User: The target is a bacterial acylphosphatase and the binder is an antibody Fv. How does the starting design sit on it?

Target: MPGTIARRYCFEGKVQGVGFRRVTESVATDFQVTGYVMNKSDGSVEVHAEGPIQEIDHFTARIQETFGAKITRITQELVDPCMFGQFQVTFESSRPEL

Starting design: VH: QVQLQESGAEVMKPGASVKISCKATGYDFTGYTMEWMKQRPGGGLEYIGEIFPQYGVTYYNEKFKGKATFTADTSSNTAYMQLSSLTSEDSAVYYCARDEYDEDYWGQGTTLTVSS VL: DIELTQSPATLSVTPGDSVSLSCRASQSVDYNLHWYQQKSHEPPRLLIKYVSTLQSGIPSRFSGSGSGTDFTLSINSVETEDFGMYFCGQEDNNNWTFGGGTKLEIK

Computed backbone of the complex, before any changes:
């Protein structure tokens, strides 16, 4: 799909138990993004977003605005698209290998 | 100090509705998910669902869709769960809970008895 | 739904004994397995999150291990305050499920 990229984000901080996964899933409906959000066993939250780069940037900016200072560090990497059909909460055992 | 204070025990007739409250103190109520659990006699724990009060975002366990409804009042720092169309199978202790990565907090439990 | 099967149903021990409680999942939950303690007339309390992460304020005599489908909660040198119910729980596809519990009681 032309213009579709994929990025994987790791959000660190007080990010579990604060509605991060469900709010992120809800926010994704406002943007042309697919992928997943999941809790990690180290206390971080992973977000995989696929779509036009501008949509991904707006989506992640909305997440940062929502959670503010609860997020203490964000890392990101460009990854190959998996062509997800939707954006959903998932778990580490269900994450596709990339 | 985080505290969750639930409303008192309820005795209800089949077919009625009940609203259980959970008042939060000692933290920013809007910034954390509130979860609801059911525990039957004999110890069985069931997850009912959760609400994120700031946006009213909810998730319901499929078993409880149509049975439970969550709301939150951010002005009073209180979460609510309404249970509708009560049957004897709804008799249980109901907990509100807040979970973090390294700690959890639970209300004291609300005992609901549904009897004819 | 994923079923969690706990064994034994009851474990009778003397303070100072070391014990292991089993939780088996009907399918893999990877590391999404957690342990709770519940004393009589009290709400549950989280002991261990993600198999082995000890929660704040929980004594180091508690530990967890396992992965996939087979999980163990271990208590090294049981103290009198440890008697009560122990539950495993897991979250998968937006749904929590819990085991039936193991009662730890004084011999």
């Amino acid at each position: 799909m032309p213009g579709t990229i994929a990025r994987r984000y790791c959000f660190e901080g007080k990010v579990q138990g604060v509605g991060f996964r469900r709010v992120t899933e809800s926010v994704a409906t406002d943007f042309q993004v697919t992928g997943y959000v999941m809790n990690k066993s180290d206390g971080s939250v992973e977000v995989h977003a696929e779509g036009p780069i501008q949509e991904i940037d707006h989506f992640t900016a909305r997440i940062q605005e929502t959670f503010g200072a609860k997020i203490t560090r964000i890392t990101q990497e460009l990854v190959d698209p998996c062509m997800f059909g939707q954006f959903q909460v998932t778990f580490e055992s269900s994450r596709p290998e990339l | 100090q985080v505290q969750l204070q639930e409303s008192g025990a309820e005795v209800m007739k089949p077919g009625a509705s009940v609203k259980i409250s959970c008042k939060a103190t000692g933290y920013d109520f809007t910034g954390y998910t509130m979860e609801w659990m059911k525990q039957r006699p004999g110890g069985g724990l069931e997850y009912i669902g959760e609400i994120f009060p700031q946006y009213g975002v909810t998730y319901y366990n499929e078993k409880f869709k149509g049975k439970a409804t969550f709301t939150a009042d951010t002005s009073s720092n209180t979460a609510y769960m309404q249970l509708s169309s009560l049957t004897s199978e709804d008799s249980a202790v109901y907990y509100c809970a807040r979970d973090e990565y390294d700690e959890d907090y639970w209300g004291q439990g609300t005992t609901l008895t549904v009897s004819s | 739904d994923i079923e969690l099967t706990q064994s034994p149903a009851t474990l009778s021990v003397t303070p100072g004994d070391s014990v292991s409680l089993s939780c088996r999942a009907s399918q893999s939950v990877d590391y999404n397995l957690h342990w709770y303690q519940q004393k009589s007339h009290e709400p549950p309390r989280l002991l261990i999150k993600y198999v082995s992460t000890l929660q704040s304020g929980i004594p180091s005599r508690f530990s967890g291990s396992g992965s996939g489908t087979d999980f163990t909660l271990s208590i090294n040198s049981v103290e009198t305050e440890d008697f009560g119910m122990y539950f495993c729980g897991q979250e998968d596809n937006n749904n929590w499920t819990f085991g039936g519990g193991t009662k730890l009681e004084i011999k």

Reply: All structures here are computed, and the effects on binding come from a model, not from measurement. HC and LC mark the antibody's heavy and light chains, each numbered sequentially.

HC Tyr32, Thr33 and Phe52 gather around the target's Gly17–Val18–Gly19 loop, and HC Glu50, Val57 and Tyr59 meet its helical Arg22. HC Glu100 pairs with target Lys14, while HC Tyr101 and LC Tyr50 lie against target Ser41. LC Glu91 pairs with target Arg21.

User: What does LC p.Glu91Gly do?

Reply: The predicted effect is negative. In CDR-L3, Glu91 forms a salt bridge with target Arg21 and rests against target Phe91. Glycine has no side chain for either job, which probably explains why the variant has no reliable pose.

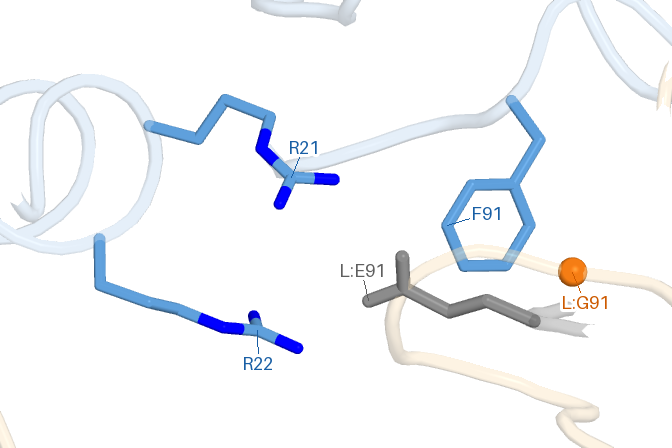
LC p.Glu91Gly near target Arg21, Arg22 and Phe91, with the old side chain gray, the new one orange and target residues blue. These views use one predicted model apiece and draw its polar contacts as dashes; the discussion ignores those that don't recur across predictions.

User: And HC p.Gly31Pro, in CDR-H1?

Reply: This variant is predicted to bind worse. Gly31 only grazes target Val18 and Lys70, and with proline the placement becomes uncertain. Little contact is at stake, so proline's restricted backbone may be the problem.

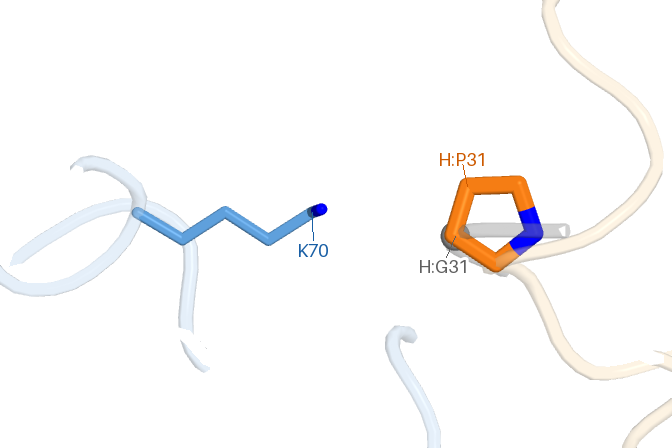
HC p.Gly31Pro beside target Lys70.

User: What about HC p.Gly31Asp with HC p.Glu100Asp?

Reply: The pair is predicted to bind better and becomes the running best. Asp31 lies against target Lys70 and forms a salt bridge that glycine cannot. In CDR-H3, the shorter Asp100 retains the bridge to target Lys14. The new charge pair is a plausible cause, but neither edit is tested alone.

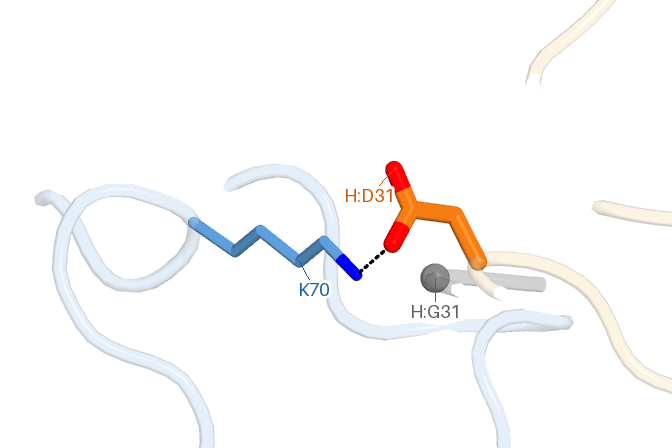
HC p.Gly31Asp beside target Lys70.

User: How does HC p.Tyr55Lys with HC p.Asp100Lys compare with that?

Reply: The predicted effect is strongly negative, and no trustworthy pose emerges. The edits remove a CDR-H2 ring that lies against target Val23 and Thr66, and swap the acidic partner of target Lys14 for a like charge. Either change could be responsible.

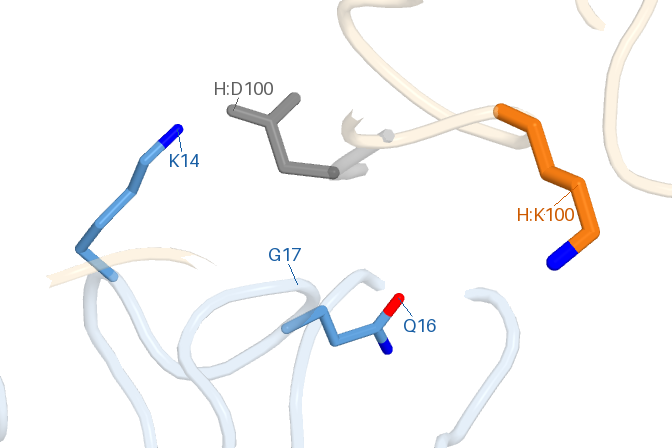
HC p.Asp100Lys, overlaid on the earlier design's pose, with target Lys14, Gln16 and Gly17.

User: And HC p.Asp31Ser with HC p.Asp102Lys?

Reply: It is predicted to bind worse. In the running best, Asp31 pairs with target Lys70, and Asp102 of CDR-H3 with target Lys14. Neither replacement can form such a bridge, and the variant cannot be placed with confidence. The edits' separate costs are unknown.

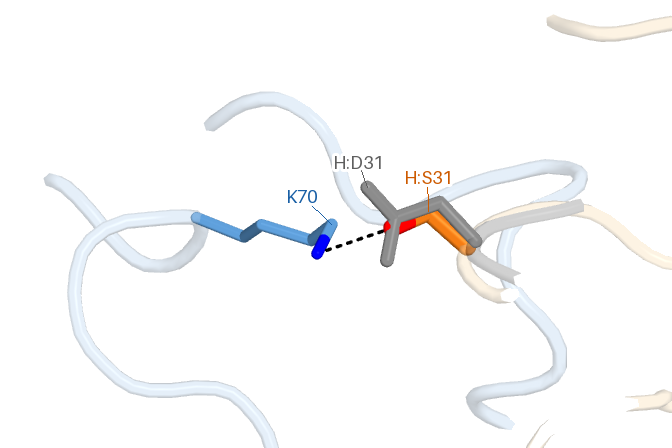
HC p.Asp31Ser beside target Lys70.

User: What happens with LC p.Asn94Gln, in CDR-L3?

Reply: The predicted effect is neutral, so Asn94 stays. Both amides hydrogen-bond to target Arg22 and the backbone of target Val89, and lean against those residues. There seems to be room for the extra methylene, but no benefit from it.

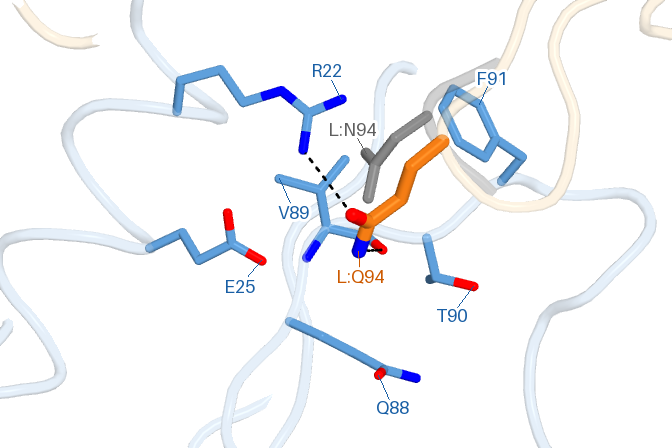
LC p.Asn94Gln among target Arg22, Glu25, Val89 and Phe91.

User: HC p.Thr33Tyr?

Reply: This one is predicted to bind much worse. Thr33 of CDR-H1 makes a backbone-to-backbone hydrogen bond with target Gly17 and also bonds to the backbone of target Gly19. Such a close approach probably leaves no space for a ring, and the model finds no convincing pose.

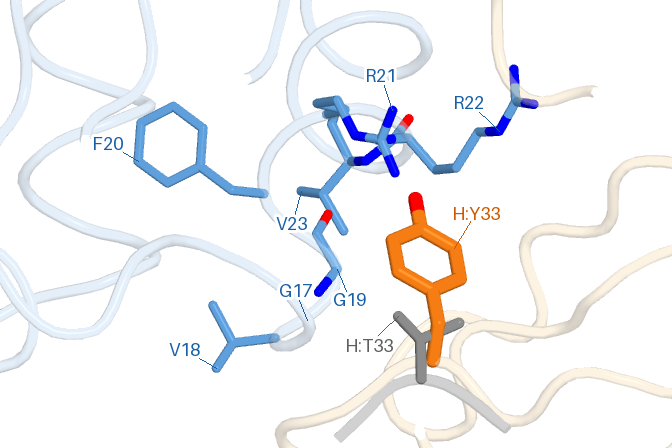
HC p.Thr33Tyr, overlaid on the earlier design's pose, with target residues Gly17 through Val23.

User: What about HC p.Phe52Trp, in CDR-H2?

Reply: A large negative effect is predicted. Phe52 nestles against target Val18, Gly19 and Val23, a nonpolar surface suited to a phenyl ring. Tryptophan is also aromatic, but may be too bulky here, and it leaves the pose unresolved.

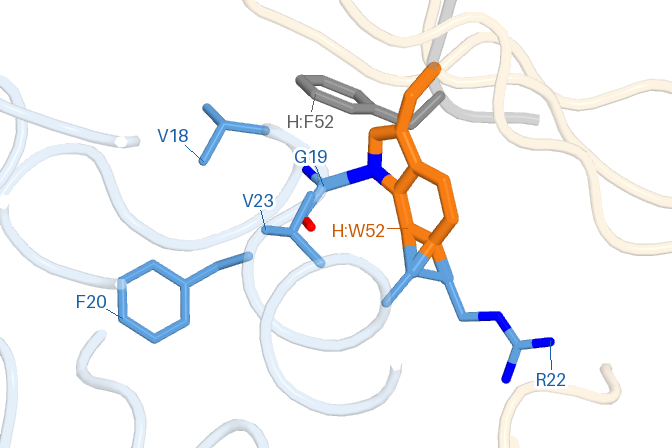
HC p.Phe52Trp near target Val18, Gly19, Arg22 and Val23.

User: How does HC p.Asp100Gly fare?

Reply: It is predicted to bind far worse, with no dependable placement. Glycine gives up the salt bridge to target Lys14 and may also loosen CDR-H3. Glutamate and aspartate both make that bridge, while the glycine and lysine variants both suffer, suggesting that this position needs an acid.

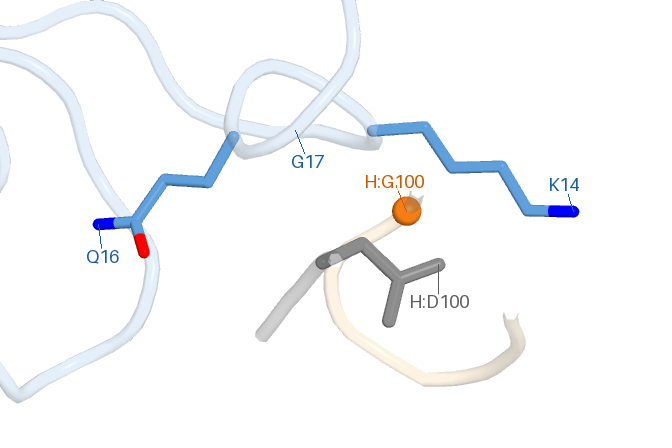
HC p.Asp100Gly near target Lys14, Gln16 and Gly17.

User: And LC p.Tyr50Gln, in CDR-L2?

Reply: The predicted effect is strongly negative. Tyr50 rests on target Ser41, whereas the glutamine variant has no clear pose. Glutamine can hydrogen-bond but lacks a broad, rigid face, so the ring's shape may be what counts.

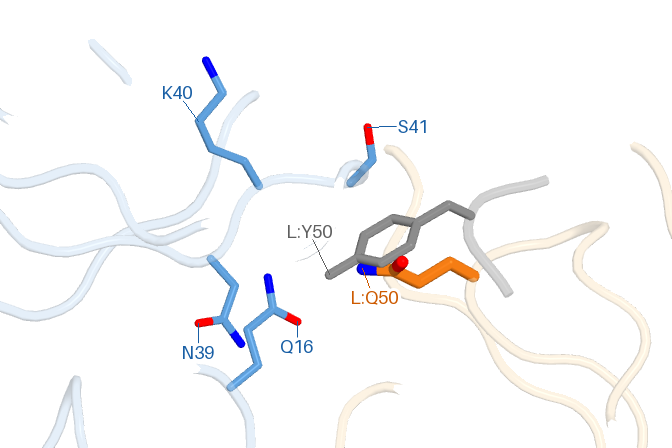
LC p.Tyr50Gln near target Gln16, Asn39, Lys40 and Ser41.

User: What does HC p.Asp102Val do?

Reply: The variant is predicted to bind much worse, and its position on the target is uncertain. Valine cannot replace Asp102's salt bridge to target Lys14. Charge may not be the whole story, though, since the earlier variant with lysine here loses less. Branched valine might also distort the loop.

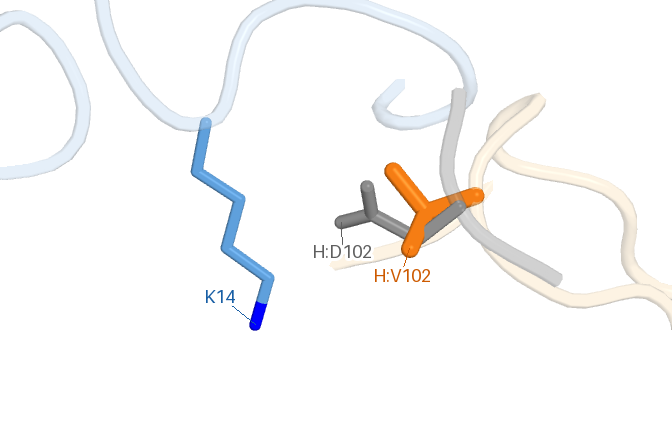
HC p.Asp102Val beside target Lys14.

User: How about LC p.Ser28Phe with LC p.Asp92His?

Reply: Predicted binding is about the same, and neither edit is kept. In CDR-L1, Ser28 brushes target Ser93, and phenylalanine merely brushes target Glu97 instead. In CDR-L3, histidine lies against target Phe91 just as aspartate does. LC Tyr50 picks up contact with target Lys40, without evident net benefit.

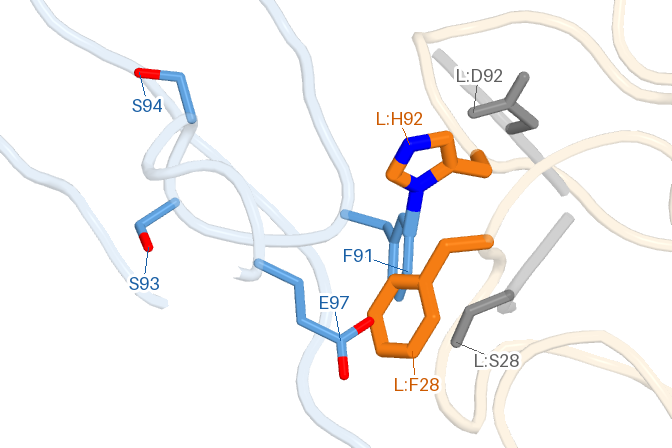
LC p.Asp92His and LC p.Ser28Phe near target Phe91, Ser93, Ser94 and Glu97.

User: HC p.Tyr101Ala?

Reply: Its predicted effect is large and negative. Tyr101 of CDR-H3 spreads across target Gln16, Ser41, Asp42 and Gly43, and hydrogen-bonds to the Ser41 backbone. Alanine's methyl cannot cover that surface, which likely explains the lack of a credible pose.

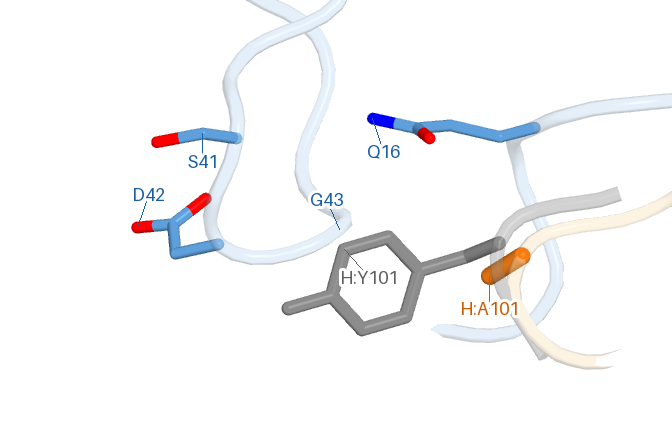
HC p.Tyr101Ala near target Gln16, Ser41, Asp42 and Gly43.

User: What about LC p.Asn94Ser?

Reply: It is predicted to bind about as well as the running best, which stands. Serine keeps the hydrogen bond to target Arg22 but loses the packing there and the contacts with target Val89. Those appear dispensable, as asparagine, glutamine and serine all perform similarly.

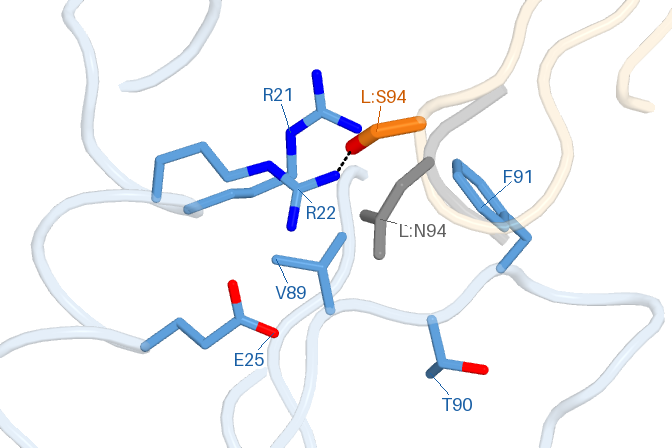
LC p.Asn94Ser among target Arg21, Arg22, Val89 and Phe91.

User: And LC p.Asp30Tyr, in CDR-L1?

Reply: The predicted effect is positive, making this the running best. Asp30 touches target Ser93 but sits close to target Glu92, acid against acid. Tyrosine instead lies against that glutamate. Relief of repulsion and the ring's packing may both contribute.

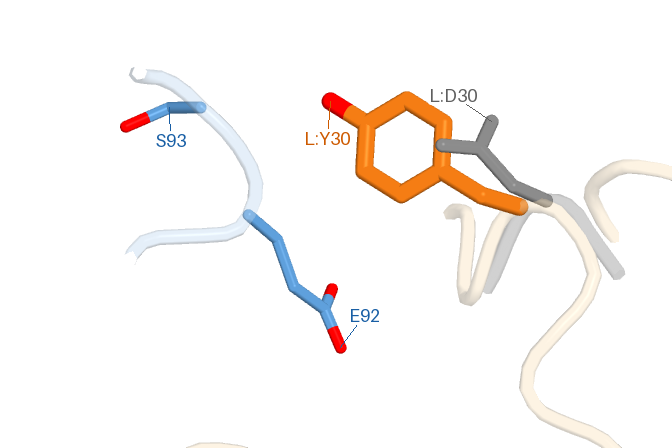
LC p.Asp30Tyr near target Glu92 and Ser93.

User: What comes of HC p.Asp31Trp with LC p.Tyr50Ser?

Reply: Together they are predicted to bind worse. Trp31 reaches target Thr66, Phe67 and Lys70, but forfeits the salt bridge to Lys70. Ser50 only skims target Ser41, where tyrosine covers both Lys40 and Ser41. HC Asp102 regains a bridge to target Lys14 that the running best lacks. The gains apparently fall short of the losses, though neither edit can be singled out.

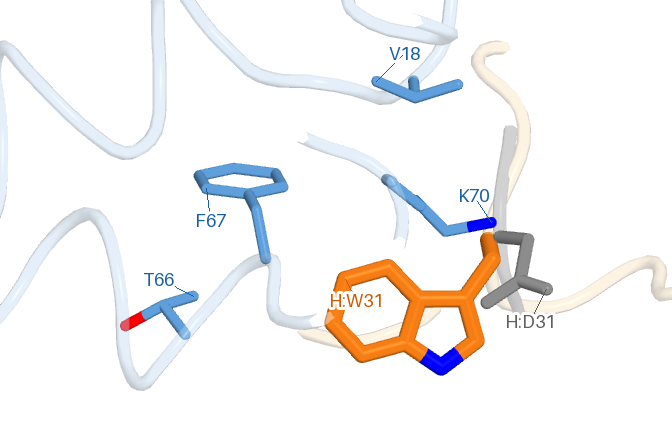
HC p.Asp31Trp near target Val18, Thr66, Phe67 and Lys70.

User: And HC p.Tyr59Trp with LC p.Tyr50Leu?

Reply: This pair is predicted to bind far worse and yields no reliable pose. Tyr59 of CDR-H2 lies along target Arg22, where tryptophan may fit poorly, and leucine removes the ring against target Lys40 and Ser41. The causes cannot be separated, but every variant that replaces LC Tyr50 loses ground.

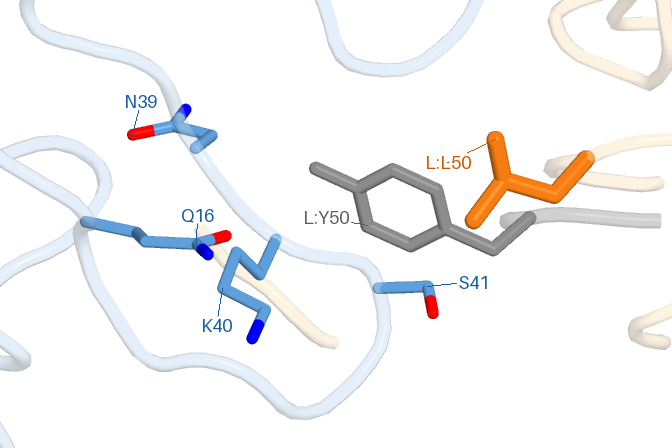
LC p.Tyr50Leu near target Gln16, Asn39, Lys40 and Ser41.

User: What does HC p.Asp99Glu do, in CDR-H3?

Reply: It is predicted to bind much better and becomes the running best. Either acid makes only glancing contact with target Gly17, so the residue's own contacts do not explain the gain. Elsewhere, LC Tyr31 now hydrogen-bonds to the backbone of target Asn39 and rests on target Lys40, and LC Tyr50 meets target Gln16. The longer side chain may help indirectly, by changing how the loops settle.

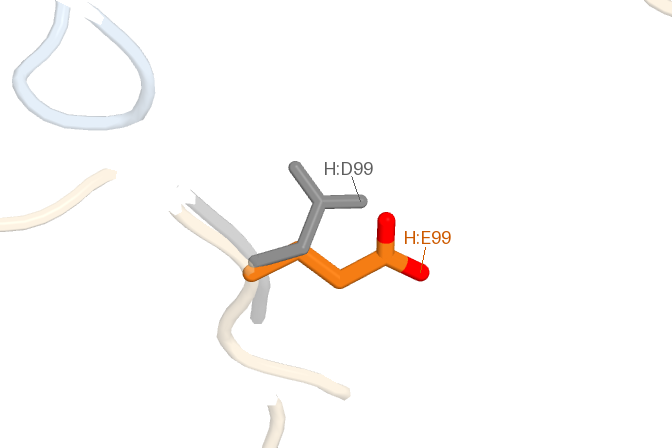
HC p.Asp99Glu, with no target residue close enough to be drawn.

User: Which design is best overall?

Reply: The one carrying HC p.Gly31Asp, HC p.Asp99Glu, HC p.Glu100Asp and LC p.Asp30Tyr. It is predicted to bind far better than the start, and its modelled interface is confident.

Final design: VH: QVQLQESGAEVMKPGASVKISCKATGYDFTDYTMEWMKQRPGGGLEYIGEIFPQYGVTYYNEKFKGKATFTADTSSNTAYMQLSSLTSEDSAVYYCAREDYDEDYWGQGTTLTVSS VL: DIELTQSPATLSVTPGDSVSLSCRASQSVYYNLHWYQQKSHEPPRLLIKYVSTLQSGIPSRFSGSGSGTDFTLSINSVETEDFGMYFCGQEDNNNWTFGGGTKLEIK

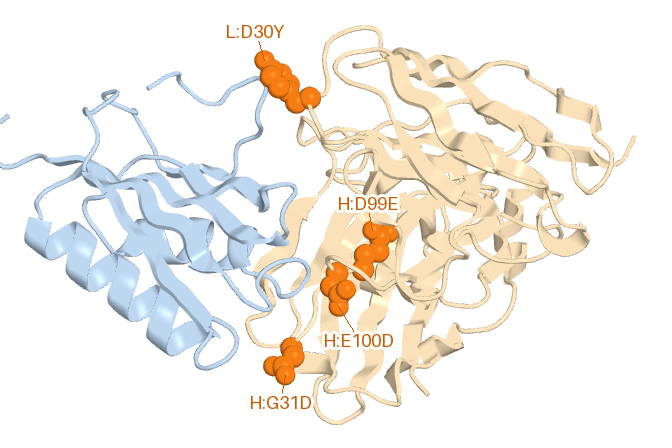
The whole final complex, with the target pale blue, the binder pale orange and side chains that differ from the start as orange spheres.

User: So what does this target want from a binder?

Reply: The predictions favor acids facing its basic residues: HC Asp100 at target Lys14, LC Glu91 at target Arg21 and, less certainly, HC Asp31 at target Lys70. They also favor keeping HC Asp102, although its bridge is absent from the final model, and glutamate at HC position 99, apparently for indirect reasons.

Around the target's Gly17–Gly19 loop, they favor a close fit from compact HC Thr33 and the phenyl ring of HC Phe52. Around target Ser41, they favor tyrosines at HC position 101 and LC position 50. Near target Glu92, LC position 30 does better with tyrosine than with aspartate. HC Tyr55 and Tyr59 are reasonable to keep, though each is edited only in a pair. LC position 94 accepts several polar side chains that reach target Arg22.

The predictions argue against removing or reversing the favored charges, enlarging HC Thr33 or Phe52, putting proline at HC position 31, and trading the tyrosines around target Ser41 for side chains without a ring.